The target is a YlxR domain-containing protein from Pseudoramibacter alactolyticus.

Target sequence: MMKKIPMRTCIACKEKQPKKDLIRIVYNETEGLTYDLTGKKNGRGAYICRNLQCLDKLKKETLQSALKQSISNEAFDQLIVALRKEIQPM

Starting minibinder sequence: NLSQAELDRLFMRELIREIRKLYRKYLRYDKRIERYFKKNDPKKYREYLAFRKAFNSIIKDIEKGEATLDELADALEYFRYRLKKFKKLIQ

Predicted structure:
């Protein structure tokens, strides 16, 4: 009861994980489609595991449903590139 | 002993209650925040309109019974933070 670790469901693999192990994705009019490491960016949040397996499984349509926001192919592709760099520093 | 489904329903009701309480607070400040930023800070004005749109979206989902536990928990965290910040900037 006292110890509460925030948990969220990954939109790709559908598994619950500690929020700290997930990346929050948001859409808002000022920043467009972006990821959010702070939890403080405006917008409905969707969460994905911090690994390439889940990133590779993520479909644009799944993200659109989770965010309740239409997403262009270009915006989605740019997000995937940005997330890949965040997960896999070179 | 409550099942996990029963515990989740109780938690969802609590989150909804807290979000509705926060929404009532937001409504008290809404026009004042909008007018201040529209006059003084176009960037914050756009951020505020995005905040308003997002808040109204989750309230609509709650009214339709369509909000998930994850959506409610996420919403409460960032709306509480964002509203506090907006209120601070206009005081």
């Amino acid at each position: 009861m006292m110890k509460k670790i925030p948990m969220r469901t990954c939109i790709a693999c559908k598994e619950k994980q500690p929020k700290k192990d997930l990346i929050r994705i948001v859409y808002n009019e000022t920043e467009g489609l972006t990821y959010d490491l702070t939890g403080k960016k405006n917008g409905r949040g969707a969460y994905i595991c911090r690994n390439l397996q889940c990133l590779d499984k993520l479909k644009k349509e799944t993200l659109q449903s989770a965010l309740k926001q239409s997403i262009s192919n270009e915006a989605f592709d740019q997000l995937i590139v940005a997330l890949r760099k965040e997960i896999q520093p070179m | 002993n409550l099942s996990q489904a029963e515990l989740d329903r109780l938690f969802m009701r609590e989150l909804i209650r807290e979000i509705r309480k926060l929404y009532r607070k937001y409504l008290r400040y809404d026009k004042r925040i909008e007018r201040y930023f529209k006059k003084n800070d176009p960037k914050k004005y756009r951020e505020y309109l995005a905040f308003r749109k997002a808040f109204n979206s989750i309230i609509k989902d709650i009214e339709k019974g369509e909000a998930t536990l994850d959506e409610l928990a996420d919403a409460l965290e960032y709306f509480r933070y964002r509203l506090k910040k907006f209120k601070k900037l206009i005081q």

All structures and effects described here come from computation, not from experiment.

What happens when the starting binder, the first parent, receives I to F at position 58 and R to K at position 82?

Prediction: The modelled interaction gets weaker. In the parent, I58 on helix 2 grazes target R44, and R82 on helix 3 grazes target K40 and N42. The mutant cannot be placed reliably, which such faint contacts do not explain.

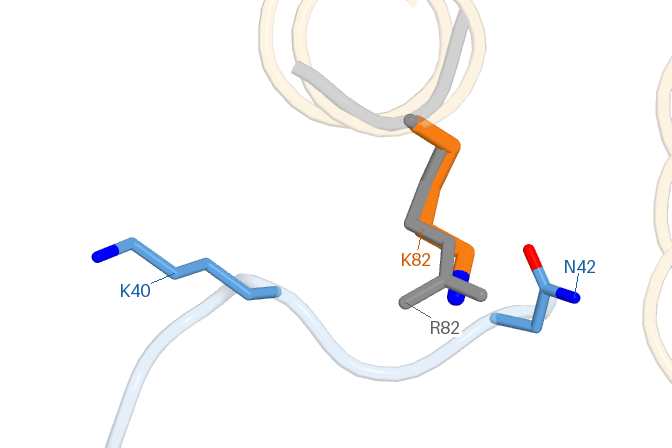
R to K at position 82, overlaid on the parent's pose near target K40 and N42, with the old side chain gray, the new one orange and target residues blue. Dashes in these pictures mark polar contacts in a single prediction; a bond that most other predictions lack is treated as absent in the text.

How does F to L at position 51 fare with D to N at position 74?

Prediction: Predicted affinity falls, and the binding mode becomes uncertain. Binder F51 only brushes target N42, but D74 forms a salt bridge with target R24 and hydrogen bonds with Y47 and the G45 backbone. Removing its charge is the likelier cause.

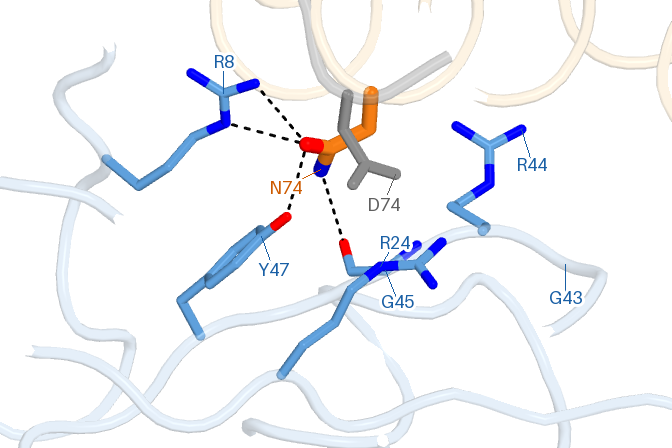
D to N at position 74, with target R24, G45 and Y47.

What follows from A to T at position 50 and A to Y at position 73?

Prediction: The modelled interaction weakens. Binder A50 lies lightly against target N28 and N42, and A73 against target R8. The larger side chains may crowd these sites, but no dependable complex emerges to show it.

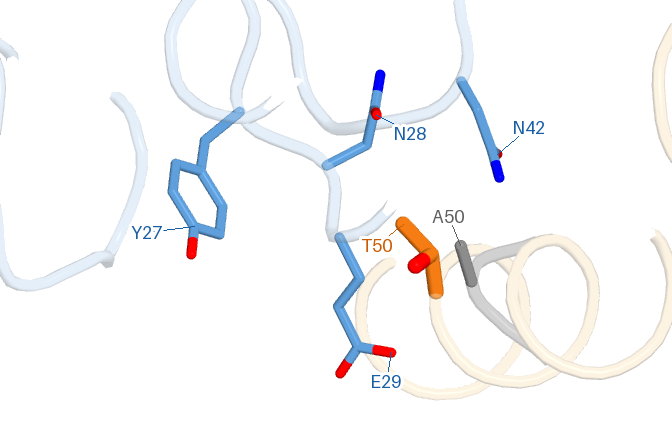
A to T at position 50, with target N28, E29 and N42.

What about A to G at position 50 with Y to R at position 81?

Prediction: Predicted affinity drops, leaving the mutant's placement unclear. The ring of binder Y81 rests against target K40, where arginine could bring charge repulsion. Glycine may also loosen helix 2.

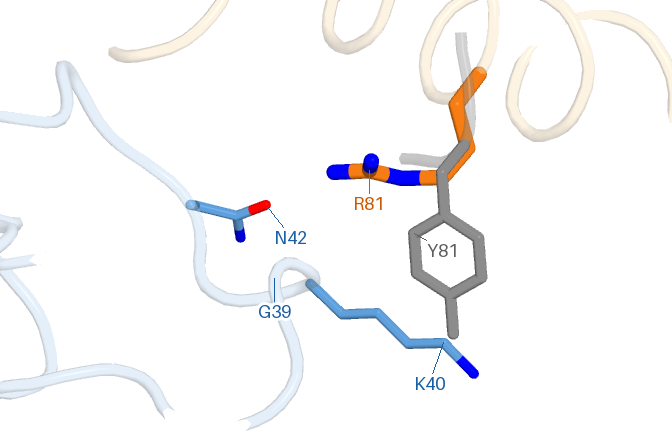
Y to R at position 81, with target G39, K40 and N42.

How does the binder respond to F to Y at position 51 and D to K at position 70?

Prediction: The modelled interaction gets much weaker, with no trustworthy arrangement. Binder D70 lies against target R8 and hydrogen bonds to the side chain and backbone of T9. Lysine cannot accept those bonds and adds positive charge near R8, probably mattering more than the hydroxyl added at 51.

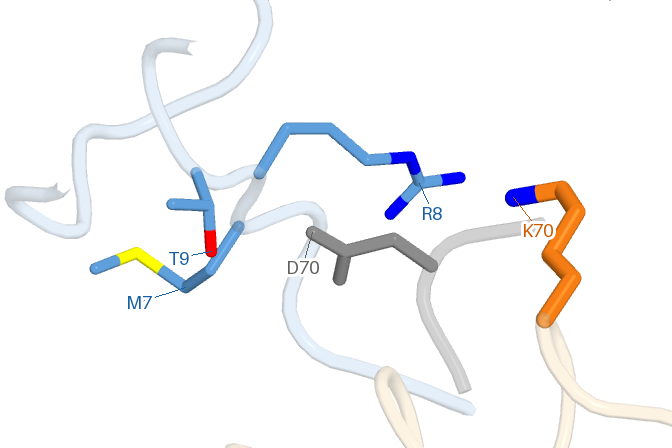
D to K at position 70, with target M7, R8 and T9.

What comes of A to S at position 50 and R to N at position 82?

Prediction: Predicted affinity rises sharply, and this mutant becomes the parent. Two marginal contacts become hydrogen bonds: binder S50 to target E29, and binder N82 to the target K40 backbone. Short polar groups appear to suit both loop sites, though their contributions cannot be separated. Binder F51 also settles against target N42, while Y78 loses its bond to the target R44 backbone.

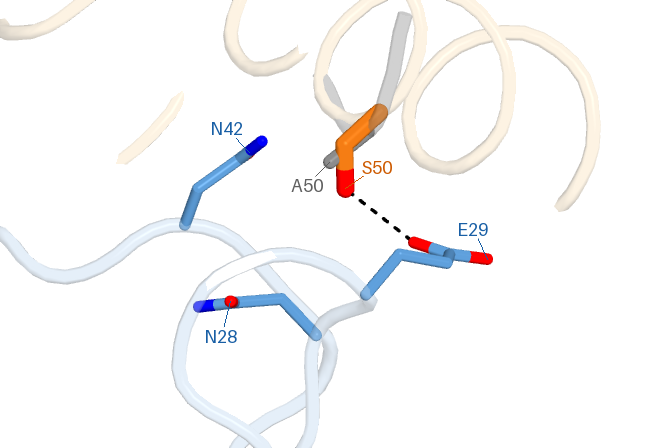
A to S at position 50, with target N28, E29 and N42.

What is the effect of R to K at position 46 and S to I at position 57, both on helix 2?

Prediction: The modelled interaction weakens greatly. Binder S57 hydrogen bonds to target R44, which isoleucine, lacking a hydroxyl, merely skims. K46 gives up the parent's faint contact with target T30, and binder S50 releases target E29. The lost hydrogen bonds plausibly account for the decline.

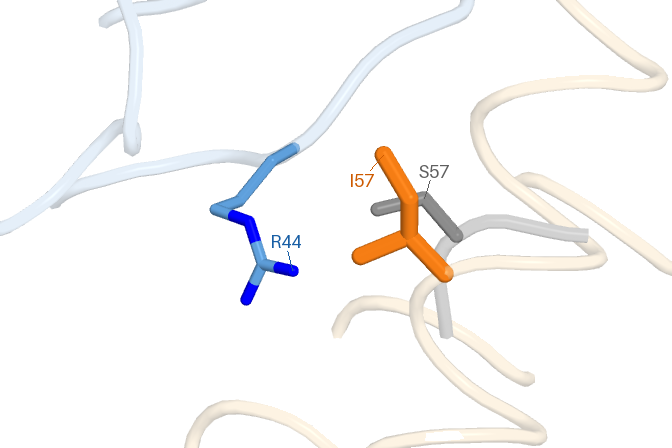
S to I at position 57, with target R44.

How do D to S at position 74 and N to M at position 82 compare with the parent?

Prediction: Predicted affinity is far lower, and the complex is poorly defined. Serine lacks the charge that pairs binder D74 with target R24, and methionine cannot reproduce the amide's bond to the target K40 backbone. Either loss could be responsible.

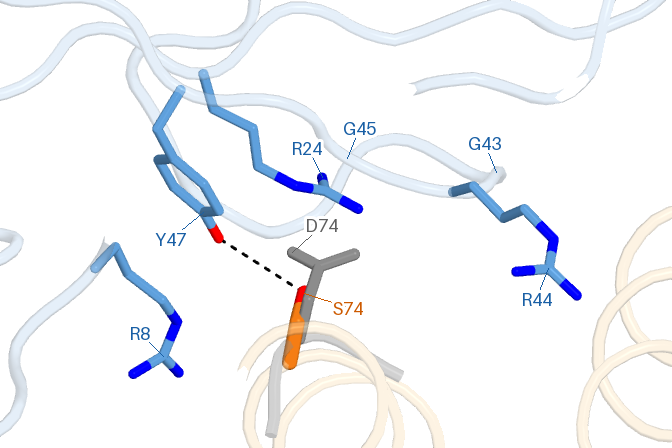
D to S at position 74, with target R24, G45 and Y47.

What results from I to W at position 58 and Y to R at position 78?

Prediction: The modelled interaction becomes much weaker, even though binder W58 makes fuller contact with target R44. On helix 3, Y78 lies along target N42 and G43. R78 keeps its hydrogen bond to the G43 backbone but presses against target R24, a likely repulsion. The binder also loses D74's bond to target G45, S50's bond to E29 and F51's contact with N42.

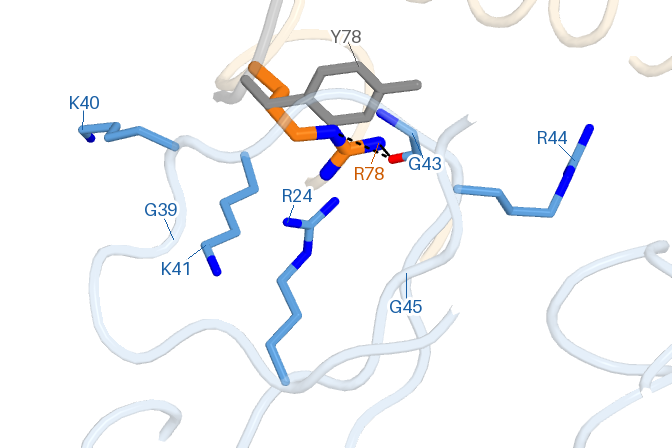
Y to R at position 78, with target R24, G43 and R44.

What if helix 3 takes E to K at position 71 and Y to E at position 81?

Prediction: Predicted affinity falls steeply, and no reliable placement is found. Binder E71 pairs with target R44, so lysine probably turns attraction into repulsion. E81 might attract target K40, but it removes the ring that lies against it.

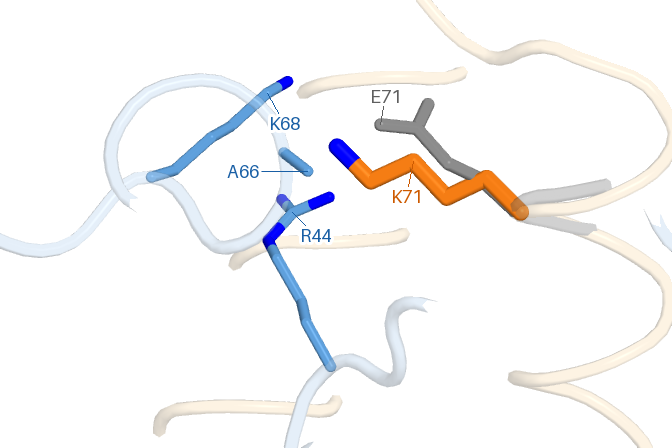
E to K at position 71, overlaid on the parent's pose near target R44 and K68.

How does S to R at position 50 work with N to L at position 82?

Prediction: A large weakening of the modelled interaction leaves the binding mode unresolved. Both binder positions give up the side chains that bond to target E29 and K40. Arginine could in principle pair with E29, but may be too long for the site, and leucine has no polar group.

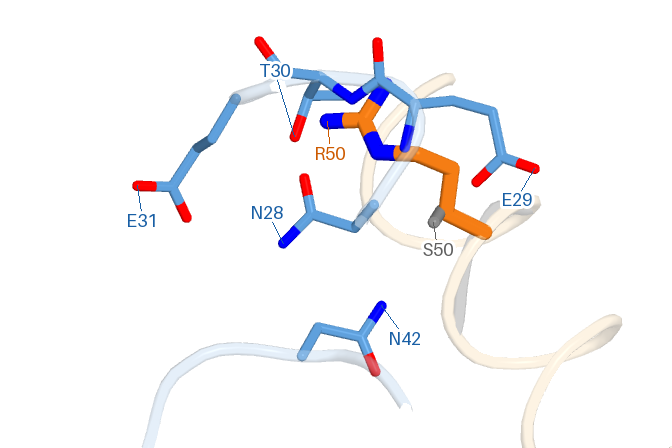
S to R at position 50, overlaid on the parent's pose near target E29 and N42.

What do K to R at position 53 and E to Y at position 71 do?

Prediction: Predicted affinity drops a long way. Binder R53 preserves the salt bridge with target E29, whereas Y71 trades a salt bridge with target R44 for simple packing. Binder S57 loses its bond to R44 too, although Y78 gains contact with target K40. Fewer polar partners for R44 may be the cause.

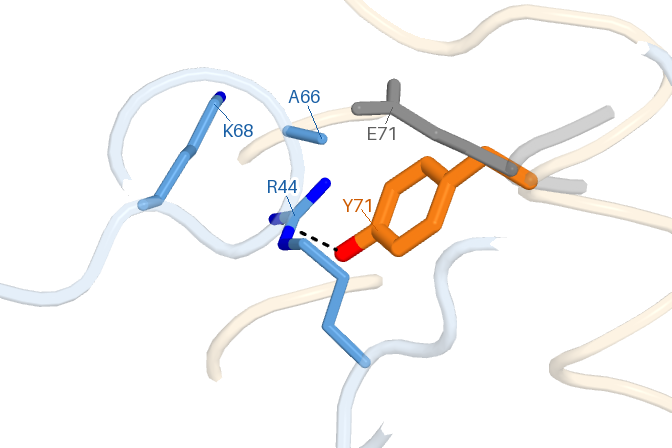
E to Y at position 71, with target R44, A66 and K68.

How does the parent change with A to N at position 54 and D to E at position 70?

Prediction: The modelled interaction gets stronger, and both substitutions pass into the new parent. Binder A54 only skirts target N42 and G43, while N54 reaches from helix 2 to hydrogen bond with N42. The longer E70 keeps the bonds to target T9 and adds packing there. Either may help. Binder Y78 gains contact with target K40, and E71 loses its salt bridge with target R44, so that bridge seems dispensable here.

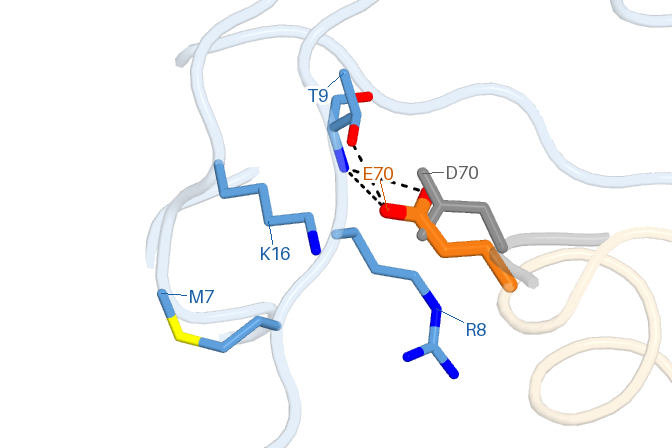
D to E at position 70, with target R8, T9 and K16.

What is expected from E to Q at position 70 and D to F at position 74?

Prediction: Predicted affinity plunges, and the mutant has no credible docked position. The binder loses negative charge beside both target R8 and R24. Glutamine might still bond to target T9, but phenylalanine cannot make D74's polar contacts.

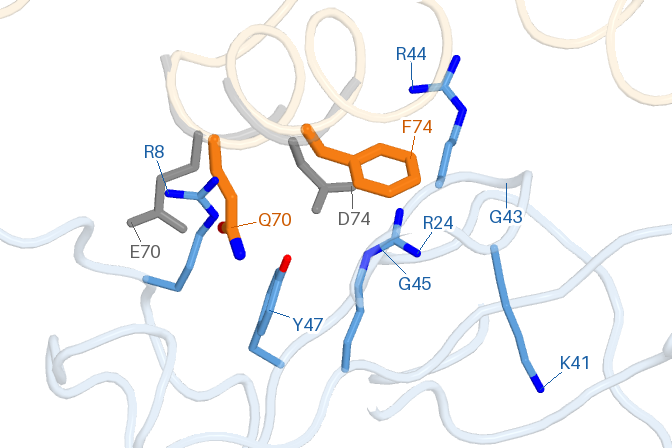
D to F at position 74 and E to Q at position 70, overlaid on the parent's pose near target R8, R24 and Y47.

Where does S to R at position 50 lead when paired with E to K at position 77?

Prediction: The modelled interaction is far weaker and its geometry uncertain. In this parent, S50 hydrogen bonds to target E29 and N42, and E77 forms a salt bridge with target K19. Crowding at 50 and charge reversal at 77 are both plausible causes.

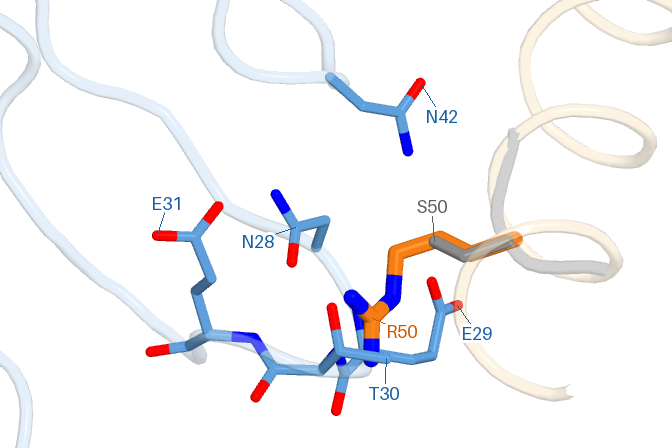
S to R at position 50, overlaid on the parent's pose near target N28, E29 and N42.

What about A to K at position 73 with N to S at position 82?

Prediction: Predicted affinity falls heavily. Binder K73 puts positive charge next to target R8, and S82, perhaps too short, loses the bond to the target K40 backbone. Binder S50 exchanges its contacts with target E29 for a backbone bond to N42. New contacts from binder I58 and E71 to target R44 evidently do not compensate.

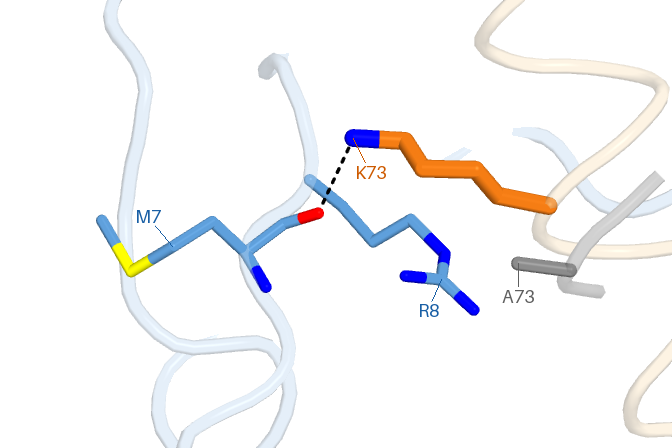
A to K at position 73, with target M7 and R8.

How does the binder fare with M to Q at position 12 and Y to K at position 81?

Prediction: The modelled interaction weakens markedly, with no dependable complex. Binder M12, on helix 1, makes no lasting contact with the target. Suspicion therefore falls on replacing Y81's ring with a positive charge beside target K40, although an effect on the binder's fold is possible.

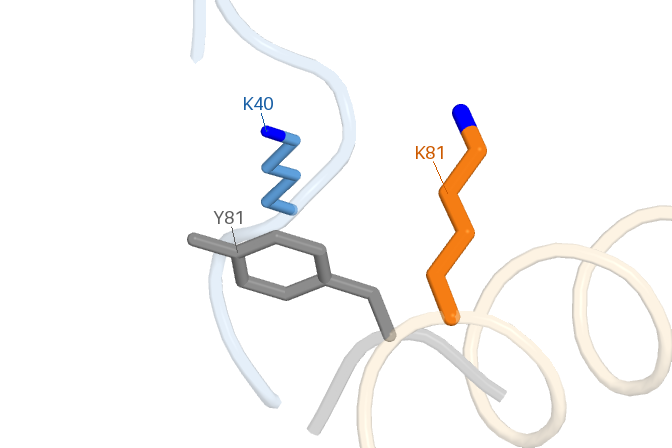
Y to K at position 81, with target K40.

What follows from I to E at position 58 and A to Q at position 73?

Prediction: Predicted affinity is essentially unchanged, and the parent stays. Binder E58 lies more closely against target R44 without forming a salt bridge, and Q73, like alanine, only brushes target R8. Added packing from binder K53 and N54 may offset the lost bonds from S50 to target E29 and from Y78 to target G43.

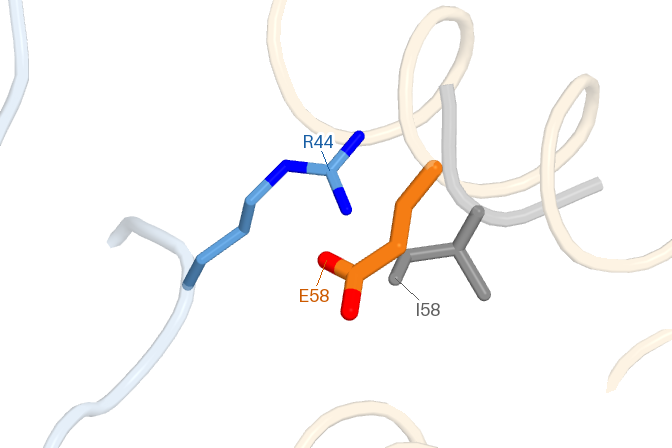
I to E at position 58, with target R44.

What is the effect of Y to S at position 78 and F to L at position 79?

Prediction: The modelled interaction strengthens, and both substitutions are kept. Binder S78 gives up the tyrosine's contacts with target K40, N42 and G43, and hydrogen bonds to the K41 backbone instead. The smaller residue may let helix 2 approach this loop, since binder N54 now meets target G43, and S57 and I58 gain contacts with R44. Position 79 has no persistent target contact before or after, but could contribute indirectly.

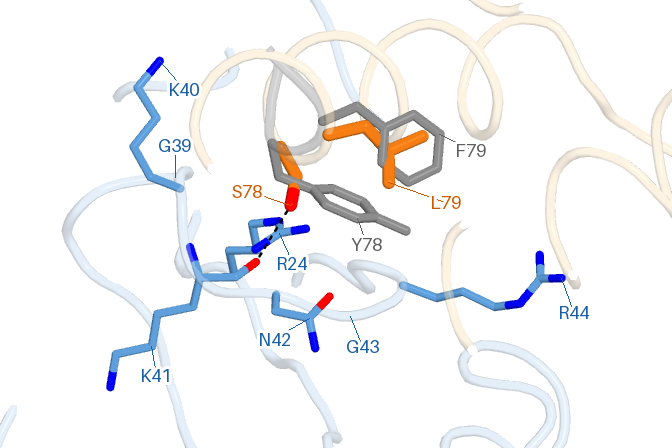
Y to S at position 78 and F to L at position 79, with target K40, K41, N42 and G43.

This mutant is the best design overall, with a confidently modelled interface and a predicted affinity far above that of the start. It carries S50, N54, E70, S78, L79 and N82.

Final sequence: NLSQAELDRLFMRELIREIRKLYRKYLRYDKRIERYFKKNDPKKYREYLSFRKNFNSIIKDIEKGEATLEELADALESLRYNLKKFKKLIQ

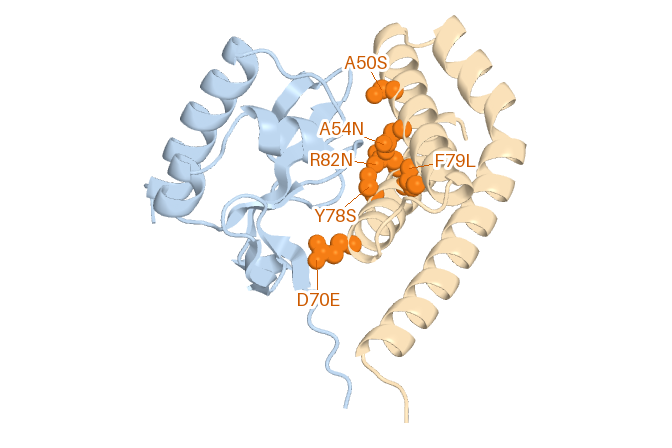
The final complex, with the target pale blue, the binder pale orange and side chains that differ from the start as orange spheres.

Against this largely basic surface, the predictions favor acidic binder residues: D74 for target R24, G45 and Y47, E70 for R8 and T9, E77 for K19, and D61 for R44 and K68. Target E29 takes the opposite charge, from binder K53. Along the target loop from K40 to R44, they favor compact, neutral hydrogen-bonding residues, namely binder S50, N54, S57, S78 and N82, with the ring of Y81 against K40.

The predictions disfavor positive charge at binder positions 70, 71, 73, 77, 78 and 81, loss of the acid at 74, arginine at 50, and hydrophobic replacements at 57 or 82. Because every substitution comes paired with another, these preferences for individual positions remain inferences.